A proline in one of the target's loops is the landmark of this site, with four aromatic side chains of the starting nanobody gathered against it. Beside the loop lies a helical surface of mixed hydrophobic and basic residues. The target is the bacterial polyketide synthase PksJ, possibly just one domain of it. All structures and binding outcomes here are computed, not measured in the laboratory.

Target sequence: MDKEQLINYMKMTLAEIIGCDADDIDENTSFFKLGITSVQALKVINKMRKKLNVEINPAAIFQYKCISDLAAYFLTLI

Starting nanobody: QVQLQESGGGLVQAGGSLRLSCAASGNTRSIYYMGWYRQAPGKEREFVAGIYSSGIIYYADSVKGRFTISRDNAKNTVYLQMNSLKPEDTAVYYCAVINTPDGPGAEDYEYWGQGTQVTVSS

The two are predicted to dock like this:
């Protein structure tokens, strides 16, 4: 899985969780501006660890500003 | 289908200690992740500490060196030992669990407890 494919998967995943259109999510928009809650963050982590088959730092979404940065981190784990 | 019961909260003076417990019951045969989160008045819920079934542990920077997470797999219980408590640690503490049952039609679910109040007085 390359970075572009991972970013697209993350956009679809976040859109489902927050209830918006994936096409409206910019991978450079901060998670803070997107309004991601800790409950939603836990859902993101659960879906990503299953997709990537790795254990993920539960604080990762709080350590990276946006989808693009978090995707780069995830690529270091696979 | 997983029920979470937190306990161990209360009022304590700054510098003191508390130990939180969260017991998971119900369909608990595949608990993958157990974690602690907290929400102070007027703030968003934040990650405190988490432990995976593999034994890998993570802490928020604000609690490293003061808090210790552990789990007892036989009891499906997670603990948070909180030492050197500060007024800033005052919050409702929530337990969260990811249950990953295997098999056809099984779905991973995130479960949350109802929370336990921790109040640290100066």
């Amino acid at each position: 899985m390359d970075k572009e494919q991972l970013i697209n998967y993350m956009k679809m995943t976040l859109a489902e969780i927050i209830g918006c259109d994936a096409d409206d999510i910019d991978e450079n928009t901060s998670f803070f501006k997107l309004g991601i809650t800790s409950v939603q963050a836990l859902k993101v982590i659960n879906k990503m660890r299953k997709k990537l088959n790795v254990e993920i730092n539960p604080a990762a979404i709080f350590q990276y500003k946006c989808i693009s940065d978090l995707a780069a981190y995830f690529l270091t784990l696979i | 289908q997983v029920q979470l019961q937190e306990s161990g909260g209360g009022l304590v003076q700054a510098g003191g200690s508390l130990r939180l417990s969260c017991a998971a019951s119900g369909n608990t045969r595949s608990i993958y992740y157990m974690g602690w989160y907290r929400q102070a008045p007027g703030k968003e819920r934040e990650f405190v500490a988490g432990i995976y079934s593999s034994g890998i542990i993570y802490y928020a920077d604000s609690v490293k060196g003061r808090f210790t997470i552990s789990r007892d797999n036989a009891k499906n219980t997670v603990y948070l030992q909180m030492n050197s408590l500060k007024p800033e640690d005052t919050a409702v503490y929530y337990c969260a669990v990811i249950n990953t049952p295997d098999g056809p039609g099984a779905e991973d679910y995130e479960y949350w407890g109802q929370g336990t109040q921790v109040t640290v007085s100066s």

Numbering runs sequentially along each chain rather than by an antibody scheme. Every substitution is in the binder, and each trial is compared with the parent, the best design up to that point.

Trial 1 combines Y to M at position 33, Y to M at position 52 and I to Q at position 98. The predicted verdict is destabilizing for binding. In the parent, Y33 rests on target L42 and P58, Y52 lies along the target's loop, and I98 meets target L42 and N46. The variant cannot be docked reliably. Losing two rings and a hydrophobic side chain may loosen the fit, though no single change can be blamed.

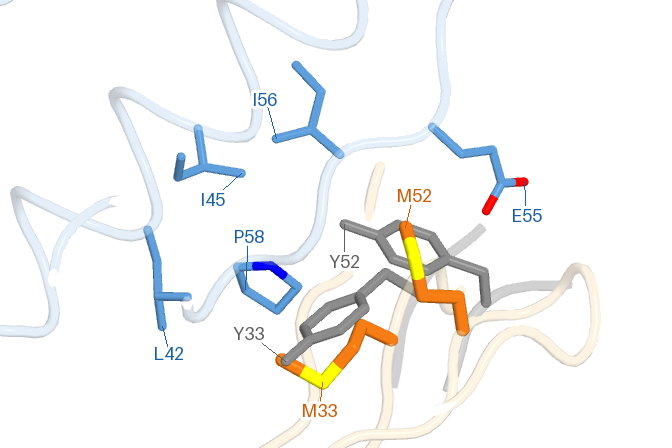
Substitutions Y to M at positions 52 and 33 near target L42, E55, I56 and P58, with old side chains gray, new ones orange and target residues blue. Here and below, any dashes link polar atoms that lie close in one sampled model; only those that persist from model to model count as bonds in the text.

Trial 2 evaluates Y to V at position 32, S to K at position 54 and T to E at position 100, which together help predicted binding. In CDR3, E100 forms a salt bridge with target R49, which threonine only grazed. V32 gives up most of the tyrosine's contact with target R49 and E55, while K54 lies against E55 in place of serine's hydrogen bond. Better charge matching is a plausible explanation, but the credit is shared. This variant becomes the parent.

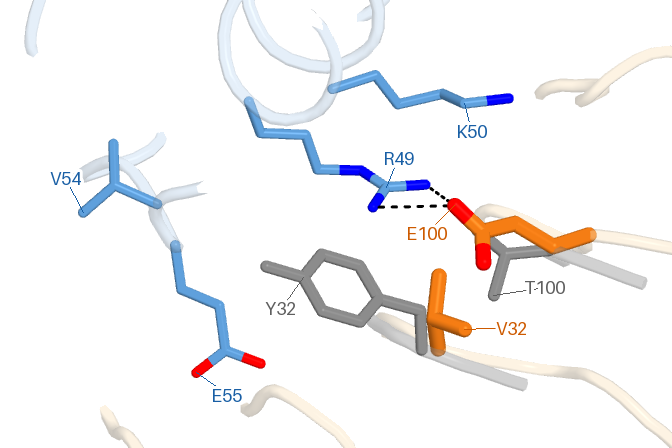
Substitutions Y to V at position 32 and T to E at position 100, with target R49, K50 and E55.

Trial 3, N to D at position 99, is annotated as a much worse binder in the prediction. This CDR3 asparagine has no consistent contact with the target, yet the variant loses a dependable binding mode. The contacts do not explain why; the added charge might disturb the loop's shape.

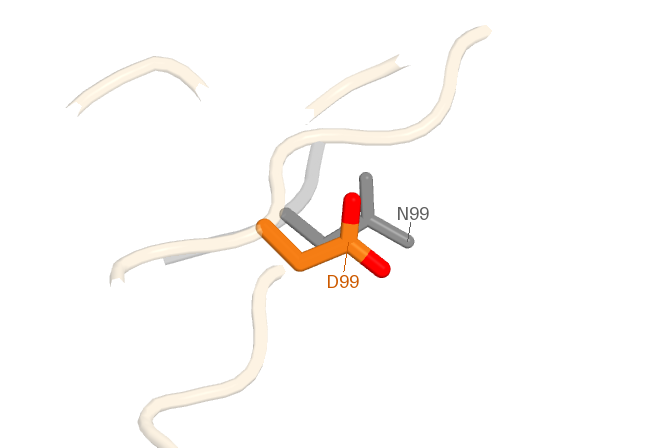
Substitution N to D at position 99, with no target residue near enough to draw.

For trial 4, Y to R at position 52, the model estimates greatly diminished binding. The CDR2 tyrosine packs against target E55 and I56 and hydrogen bonds to the latter's backbone. With arginine, the complex is poorly defined. A positive charge near E55 apparently cannot replace a rigid ring with a well-placed hydroxyl.

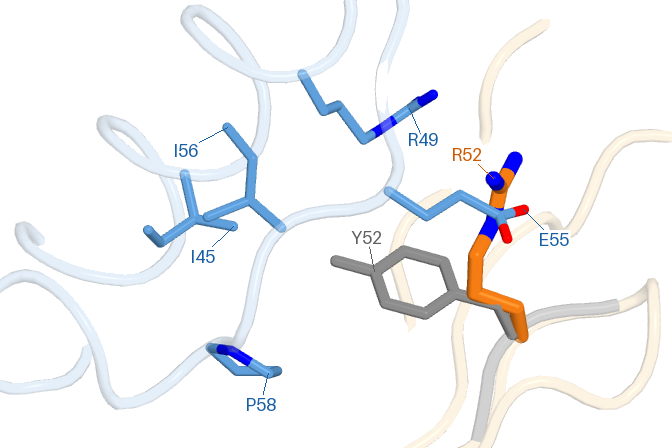
Substitution Y to R at position 52, overlaid on the parent's pose beside target R49, E55, I56 and P58.

The call for trial 5, E to V at position 110, is that predicted binding is sharply down. The CDR3 glutamate lies along the target's helix, touching L42, forming a salt bridge with K43 and hydrogen bonding to N46. Valine is shorter and can make neither polar interaction, which may be why no reliable complex emerges.

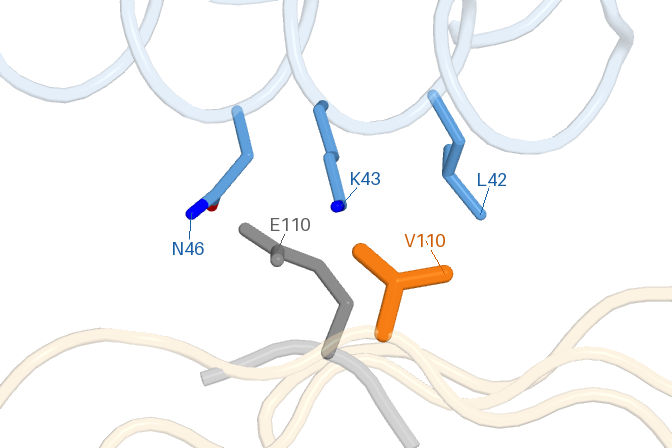
Substitution E to V at position 110, with target L42, K43 and N46.

In trial 6, the changes Y to D at position 52, Y to M at position 58 and D to L at position 108 greatly decrease computed affinity. The parent's two tyrosines cover the target's loop from E55 to P58, and its D108 pairs with target R49 and K50. The variant has no trustworthy placement, perhaps because it gives up both aromatic packing and charge pairing.

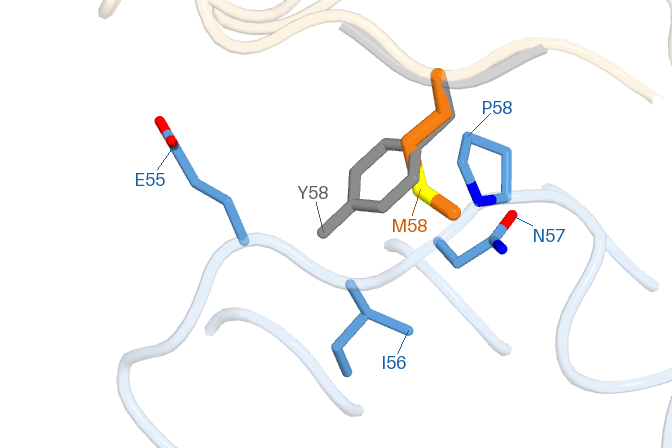
Substitution Y to M at position 58, overlaid on the parent's pose beside target E55, I56, N57 and P58.

Trial 7 enters Y to E at position 109, and the predicted verdict is stabilizing for binding. The CDR3 tyrosine has no lasting contact with the target, whereas glutamate hydrogen bonds to target N46 and forms a salt bridge with K50. Neighboring binder D108 loses its bridges to target R49 and K50 in this model, so contacts are traded rather than simply added. Another acid plausibly suits this basic surface, and E109 is carried forward.

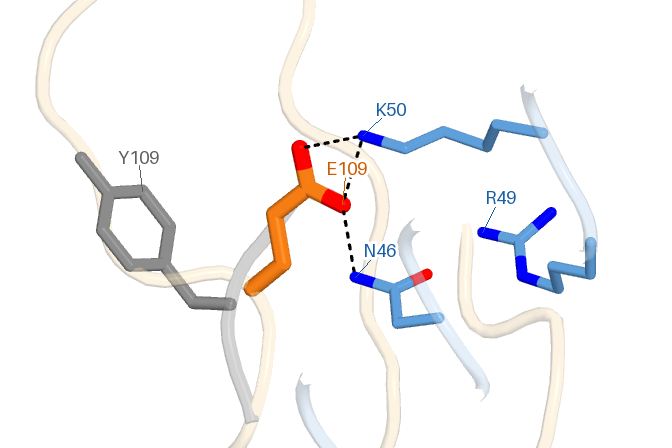
Substitution Y to E at position 109, with target N46, R49 and K50.

Trial 8 tests I to S at position 56, which helps modelled binding. The CDR2 isoleucine only leans on target E55; serine keeps that contact and adds a hydrogen bond. Binder K54 also gains a backbone hydrogen bond with E55, and Y52 now reaches target R49. A small hydroxyl side chain seems a better neighbor for the carboxylate than a hydrocarbon. S56 joins the parent.

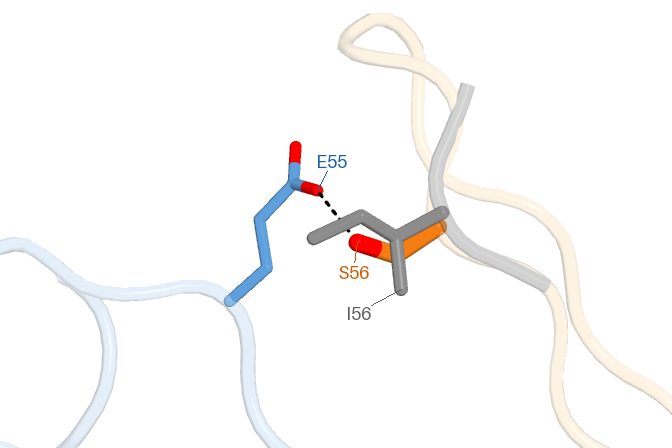
Substitution I to S at position 56, with target E55.

Trial 9, V to Y at position 32, is expected to be a much worse binder. The restored CDR1 tyrosine packs against target R49, which valine only brushes. However, binder Y52 loses R49 and K54 loses its hold on target E55, despite new contacts made by binder F47 and Y58. The larger ring may crowd its neighbors out of position, so more contact at one residue need not improve the whole interface.

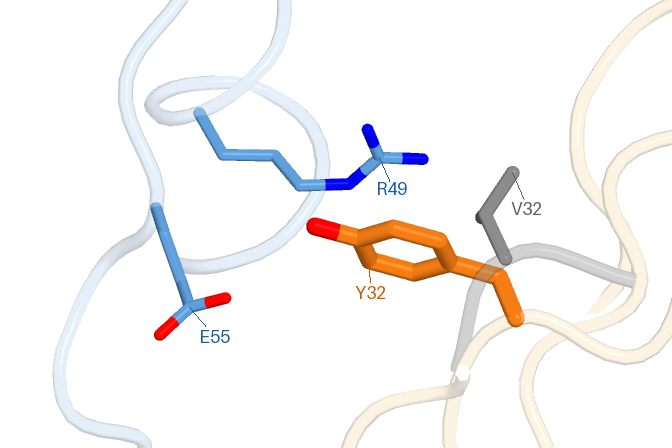
Substitution V to Y at position 32, with target R49 and E55.

Trial 10 brings S to Y at position 56, E to Y at position 100 and D to W at position 108, and the model estimates that binding is much diminished. In the parent, S56 hydrogen bonds to target E55, E100 pairs with target R49, and D108 once again bridges R49 and K50. No credible docking remains. Bulky rings cannot reproduce those salt bridges and may fit poorly on so polar a surface.

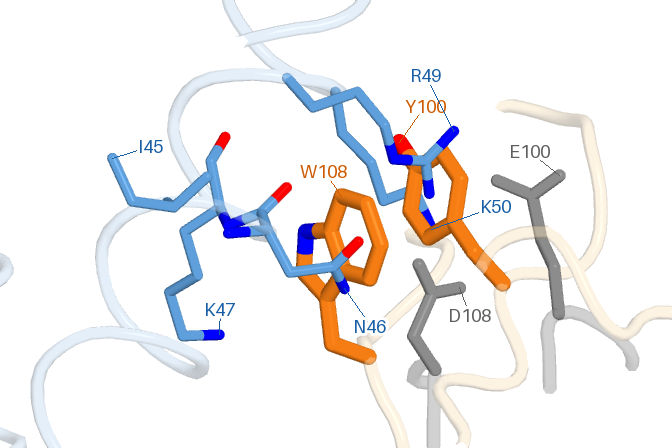
Substitutions D to W at position 108 and E to Y at position 100, overlaid on the parent's pose beside target N46, R49 and K50.

For trial 11, with Y to I at position 52, Y to T at position 58 and E to Q at position 100, the computed call is binding steeply down. Short, branched side chains replace both CDR2 rings on the target's loop, and glutamine lacks the charge that pairs with target R49. Any of these losses could account for the unresolved binding mode.

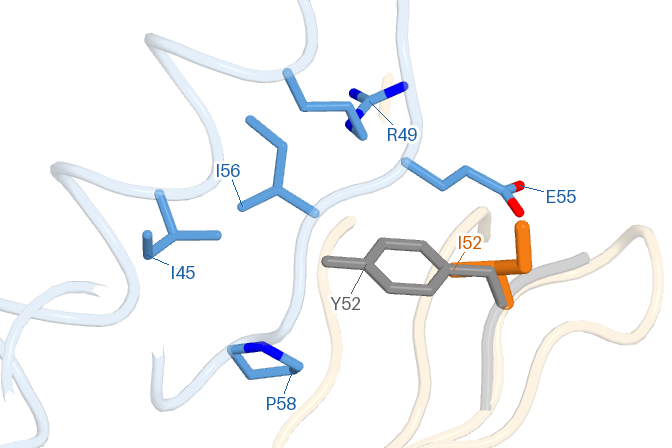
Substitution Y to I at position 52, overlaid on the parent's pose beside target R49, E55, I56 and P58.

In trial 12, the changes Y to L at position 33, S to R at position 56 and Y to R at position 58 markedly decrease predicted affinity. Two rings that touch target P58 are removed, along with the serine hydroxyl at target E55, and the complex becomes uncertain. Long, charged arginines are probably poor substitutes along this loop, although their effect cannot be separated from the leucine's.

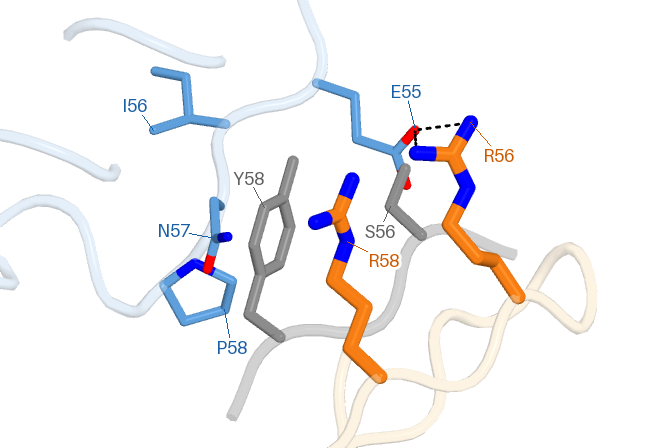
Substitutions Y to R at position 58 and S to R at position 56, with target E55, I56, N57 and P58.

Trial 13 consists of S to T at position 53, G to V at position 55 and Y to F at position 58. The modelled verdict is strongly destabilizing. F58 keeps the tyrosine's packing on target I56, N57 and P58, but binder positions 53 and 55 lose their faint contact with target E55. Binder Y52 also stops packing on target I56, and E110 loses its bridge to target K43. The two branched side chains may distort the CDR2 turn.

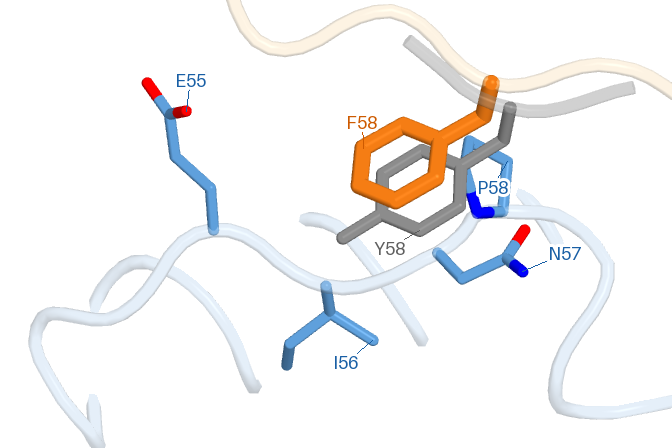
Substitution Y to F at position 58, with target E55, I56, N57 and P58.

Trial 14 evaluates G to Y at position 55, which badly hurts predicted binding. The glycine hardly reaches target E55, so direct contact does little to explain why the variant finds no dependable pose. Glycine can adopt backbone angles that other residues resist, and the CDR2 turn may rely on this.

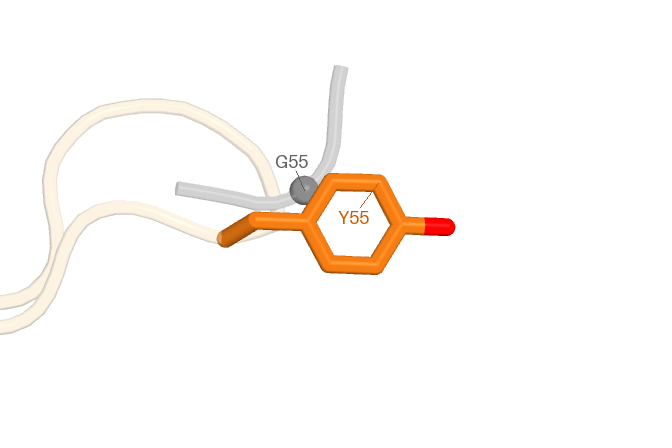
Substitution G to Y at position 55, with no target residue near enough to draw.

Trial 15, carrying Y to R at position 33, Y to F at position 52 and D to G at position 108, is predicted to be a far worse binder. It puts a charge where a ring covers target L42 and P58, removes the hydroxyl that can bond to the target's I56 backbone, and deletes an acid facing target R49 and K50. Its placement is unreliable, and the cost of losing the hydroxyl alone stays unknown.

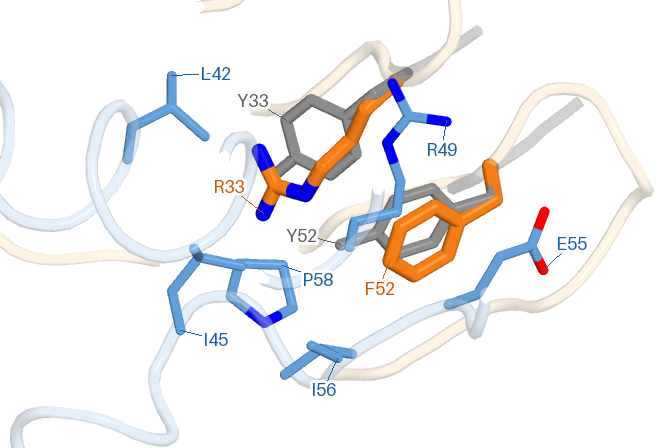
Substitutions Y to F at position 52 and Y to R at position 33, overlaid on the parent's pose beside target L42, R49, I56 and P58.

For trial 16, G to I at position 55, the model estimates severely diminished binding. Again a residue with only a glancing contact to target E55 is replaced, and the complex is left ill-defined. Since aliphatic and aromatic replacements fare alike, a need for glycine's backbone freedom is a reasonable inference.

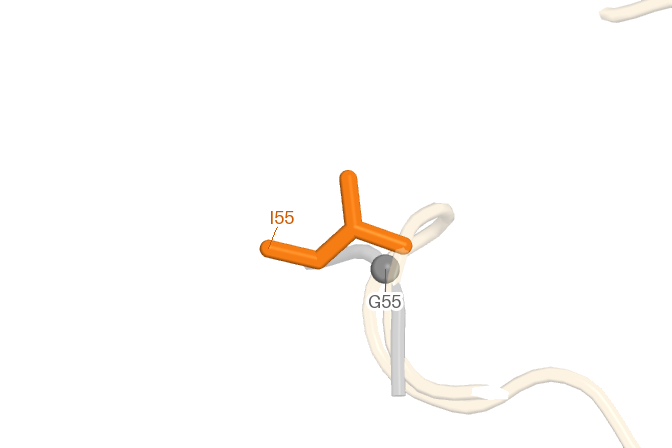
Substitution G to I at position 55, overlaid on the parent's pose, with no target residue near enough to draw.

The call for trial 17, Y to D at position 52, is that computed binding falls sharply. The parent's tyrosine spans target R49, E55, I56 and P58, while the variant yields no convincing complex. Aspartate is short and could repel E55. Arginine also fares badly here, however, so losing the ring and its hydrogen bond is the likelier common cause.

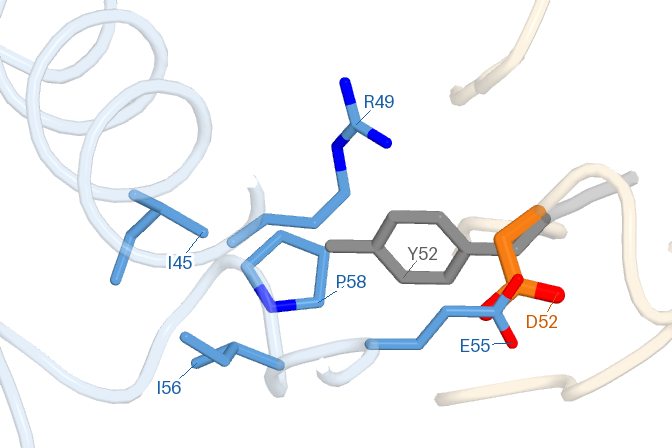
Substitution Y to D at position 52, overlaid on the parent's pose beside target R49, E55, I56 and P58.

In trial 18, the Y to F change at position 58 increases predicted affinity. The ring still packs on target I56, N57 and P58, so the hydroxyl appears dispensable. Elsewhere, binder V32 settles against target R49, S56 adds a backbone hydrogen bond with target E55, and framework Y37 takes over packing on target S38 from R45. These shifts suggest a subtle reseating, and the result points to the other two substitutions as the trouble in trial 13. F58 is kept.

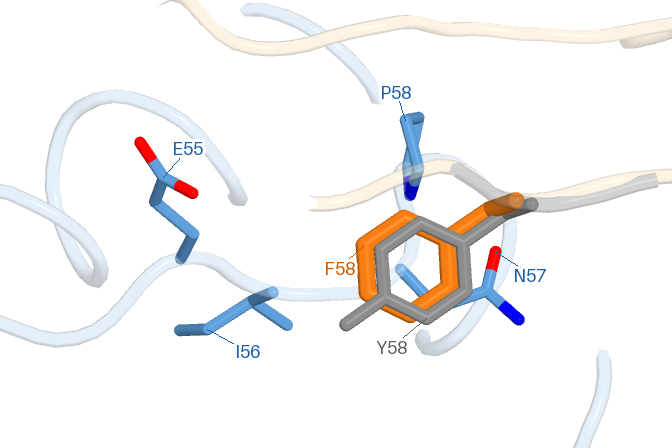
Substitution Y to F at position 58, with target E55, I56, N57 and P58.

Trial 19 combines Y to S at position 33, S to T at position 56 and F to Y at position 58. The predicted verdict is heavily destabilizing. Serine cannot cover target L42 and P58 as the CDR1 ring does, threonine adds bulk beside target E55, and tyrosine undoes the previous gain. The variant cannot be placed with any assurance. Loss of Y33 is a plausible cause, but it is not tested alone.

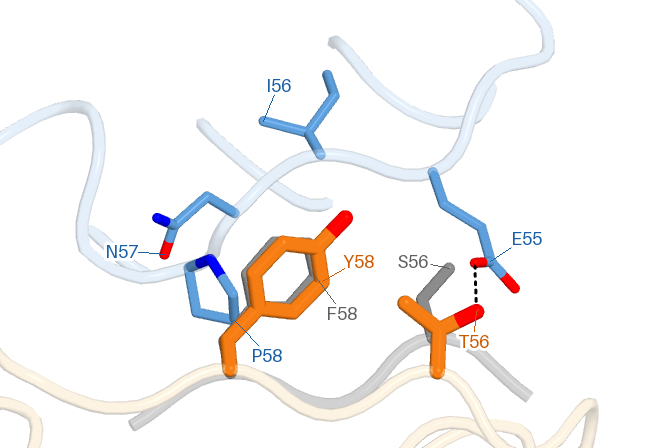
Substitutions F to Y at position 58 and S to T at position 56, with target E55, I56, N57 and P58.

The best design overall is that of trial 18, which carries V32, K54, S56, F58, E100 and E109. It is predicted to bind far better than the starting nanobody, and its interface is modelled with confidence.

Final nanobody: QVQLQESGGGLVQAGGSLRLSCAASGNTRSIVYMGWYRQAPGKEREFVAGIYSKGSIFYADSVKGRFTISRDNAKNTVYLQMNSLKPEDTAVYYCAVINEPDGPGAEDEEYWGQGTQVTVSS

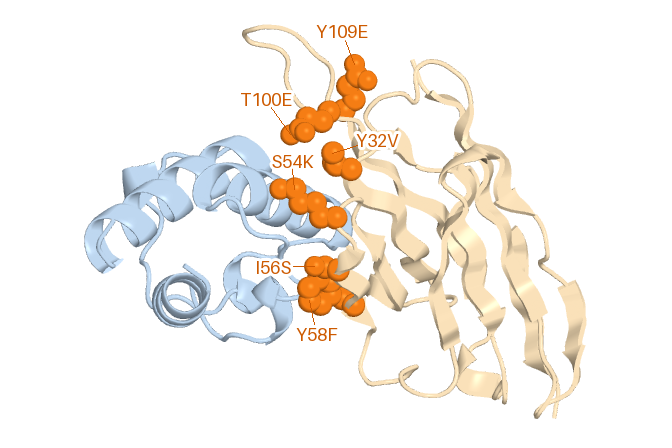
The whole final complex, with the target pale blue, the binder pale orange and side chains that differ from the start shown as orange spheres.

Against the target's loop, the predictions favor aromatic rings around P58: binder Y33, F47, Y52 and F58. Position 52 does best as tyrosine, which also hydrogen bonds to the target's I56 backbone, while position 58 does better without a hydroxyl. Beside target E55, they favor a small hydrogen-bonding serine at binder position 56, supported by K54. Valine at position 32 appears to leave these CDR2 residues room.

Against the helical surface, the predictions favor acids in CDR3. Binder E100 and D108 pair with target R49 and K50, and E110 pairs with target K43. E109 is also favored, although it is not among the final model's steady contacts. Binder I98 and framework W112 supply hydrophobic cover for target L42, and framework Y37 and R45 meet target S38; none of these four is varied alone.

The predictions disfavor charged replacements for binder Y52, valine in place of E110 and tyrosine at position 32. Every variant that replaces Y33 or D108 also ranks lower, though always with other substitutions present. Finally, they favor leaving binder G55 and N99 unchanged, since these residues make little or no contact with the target but may shape the loops that do.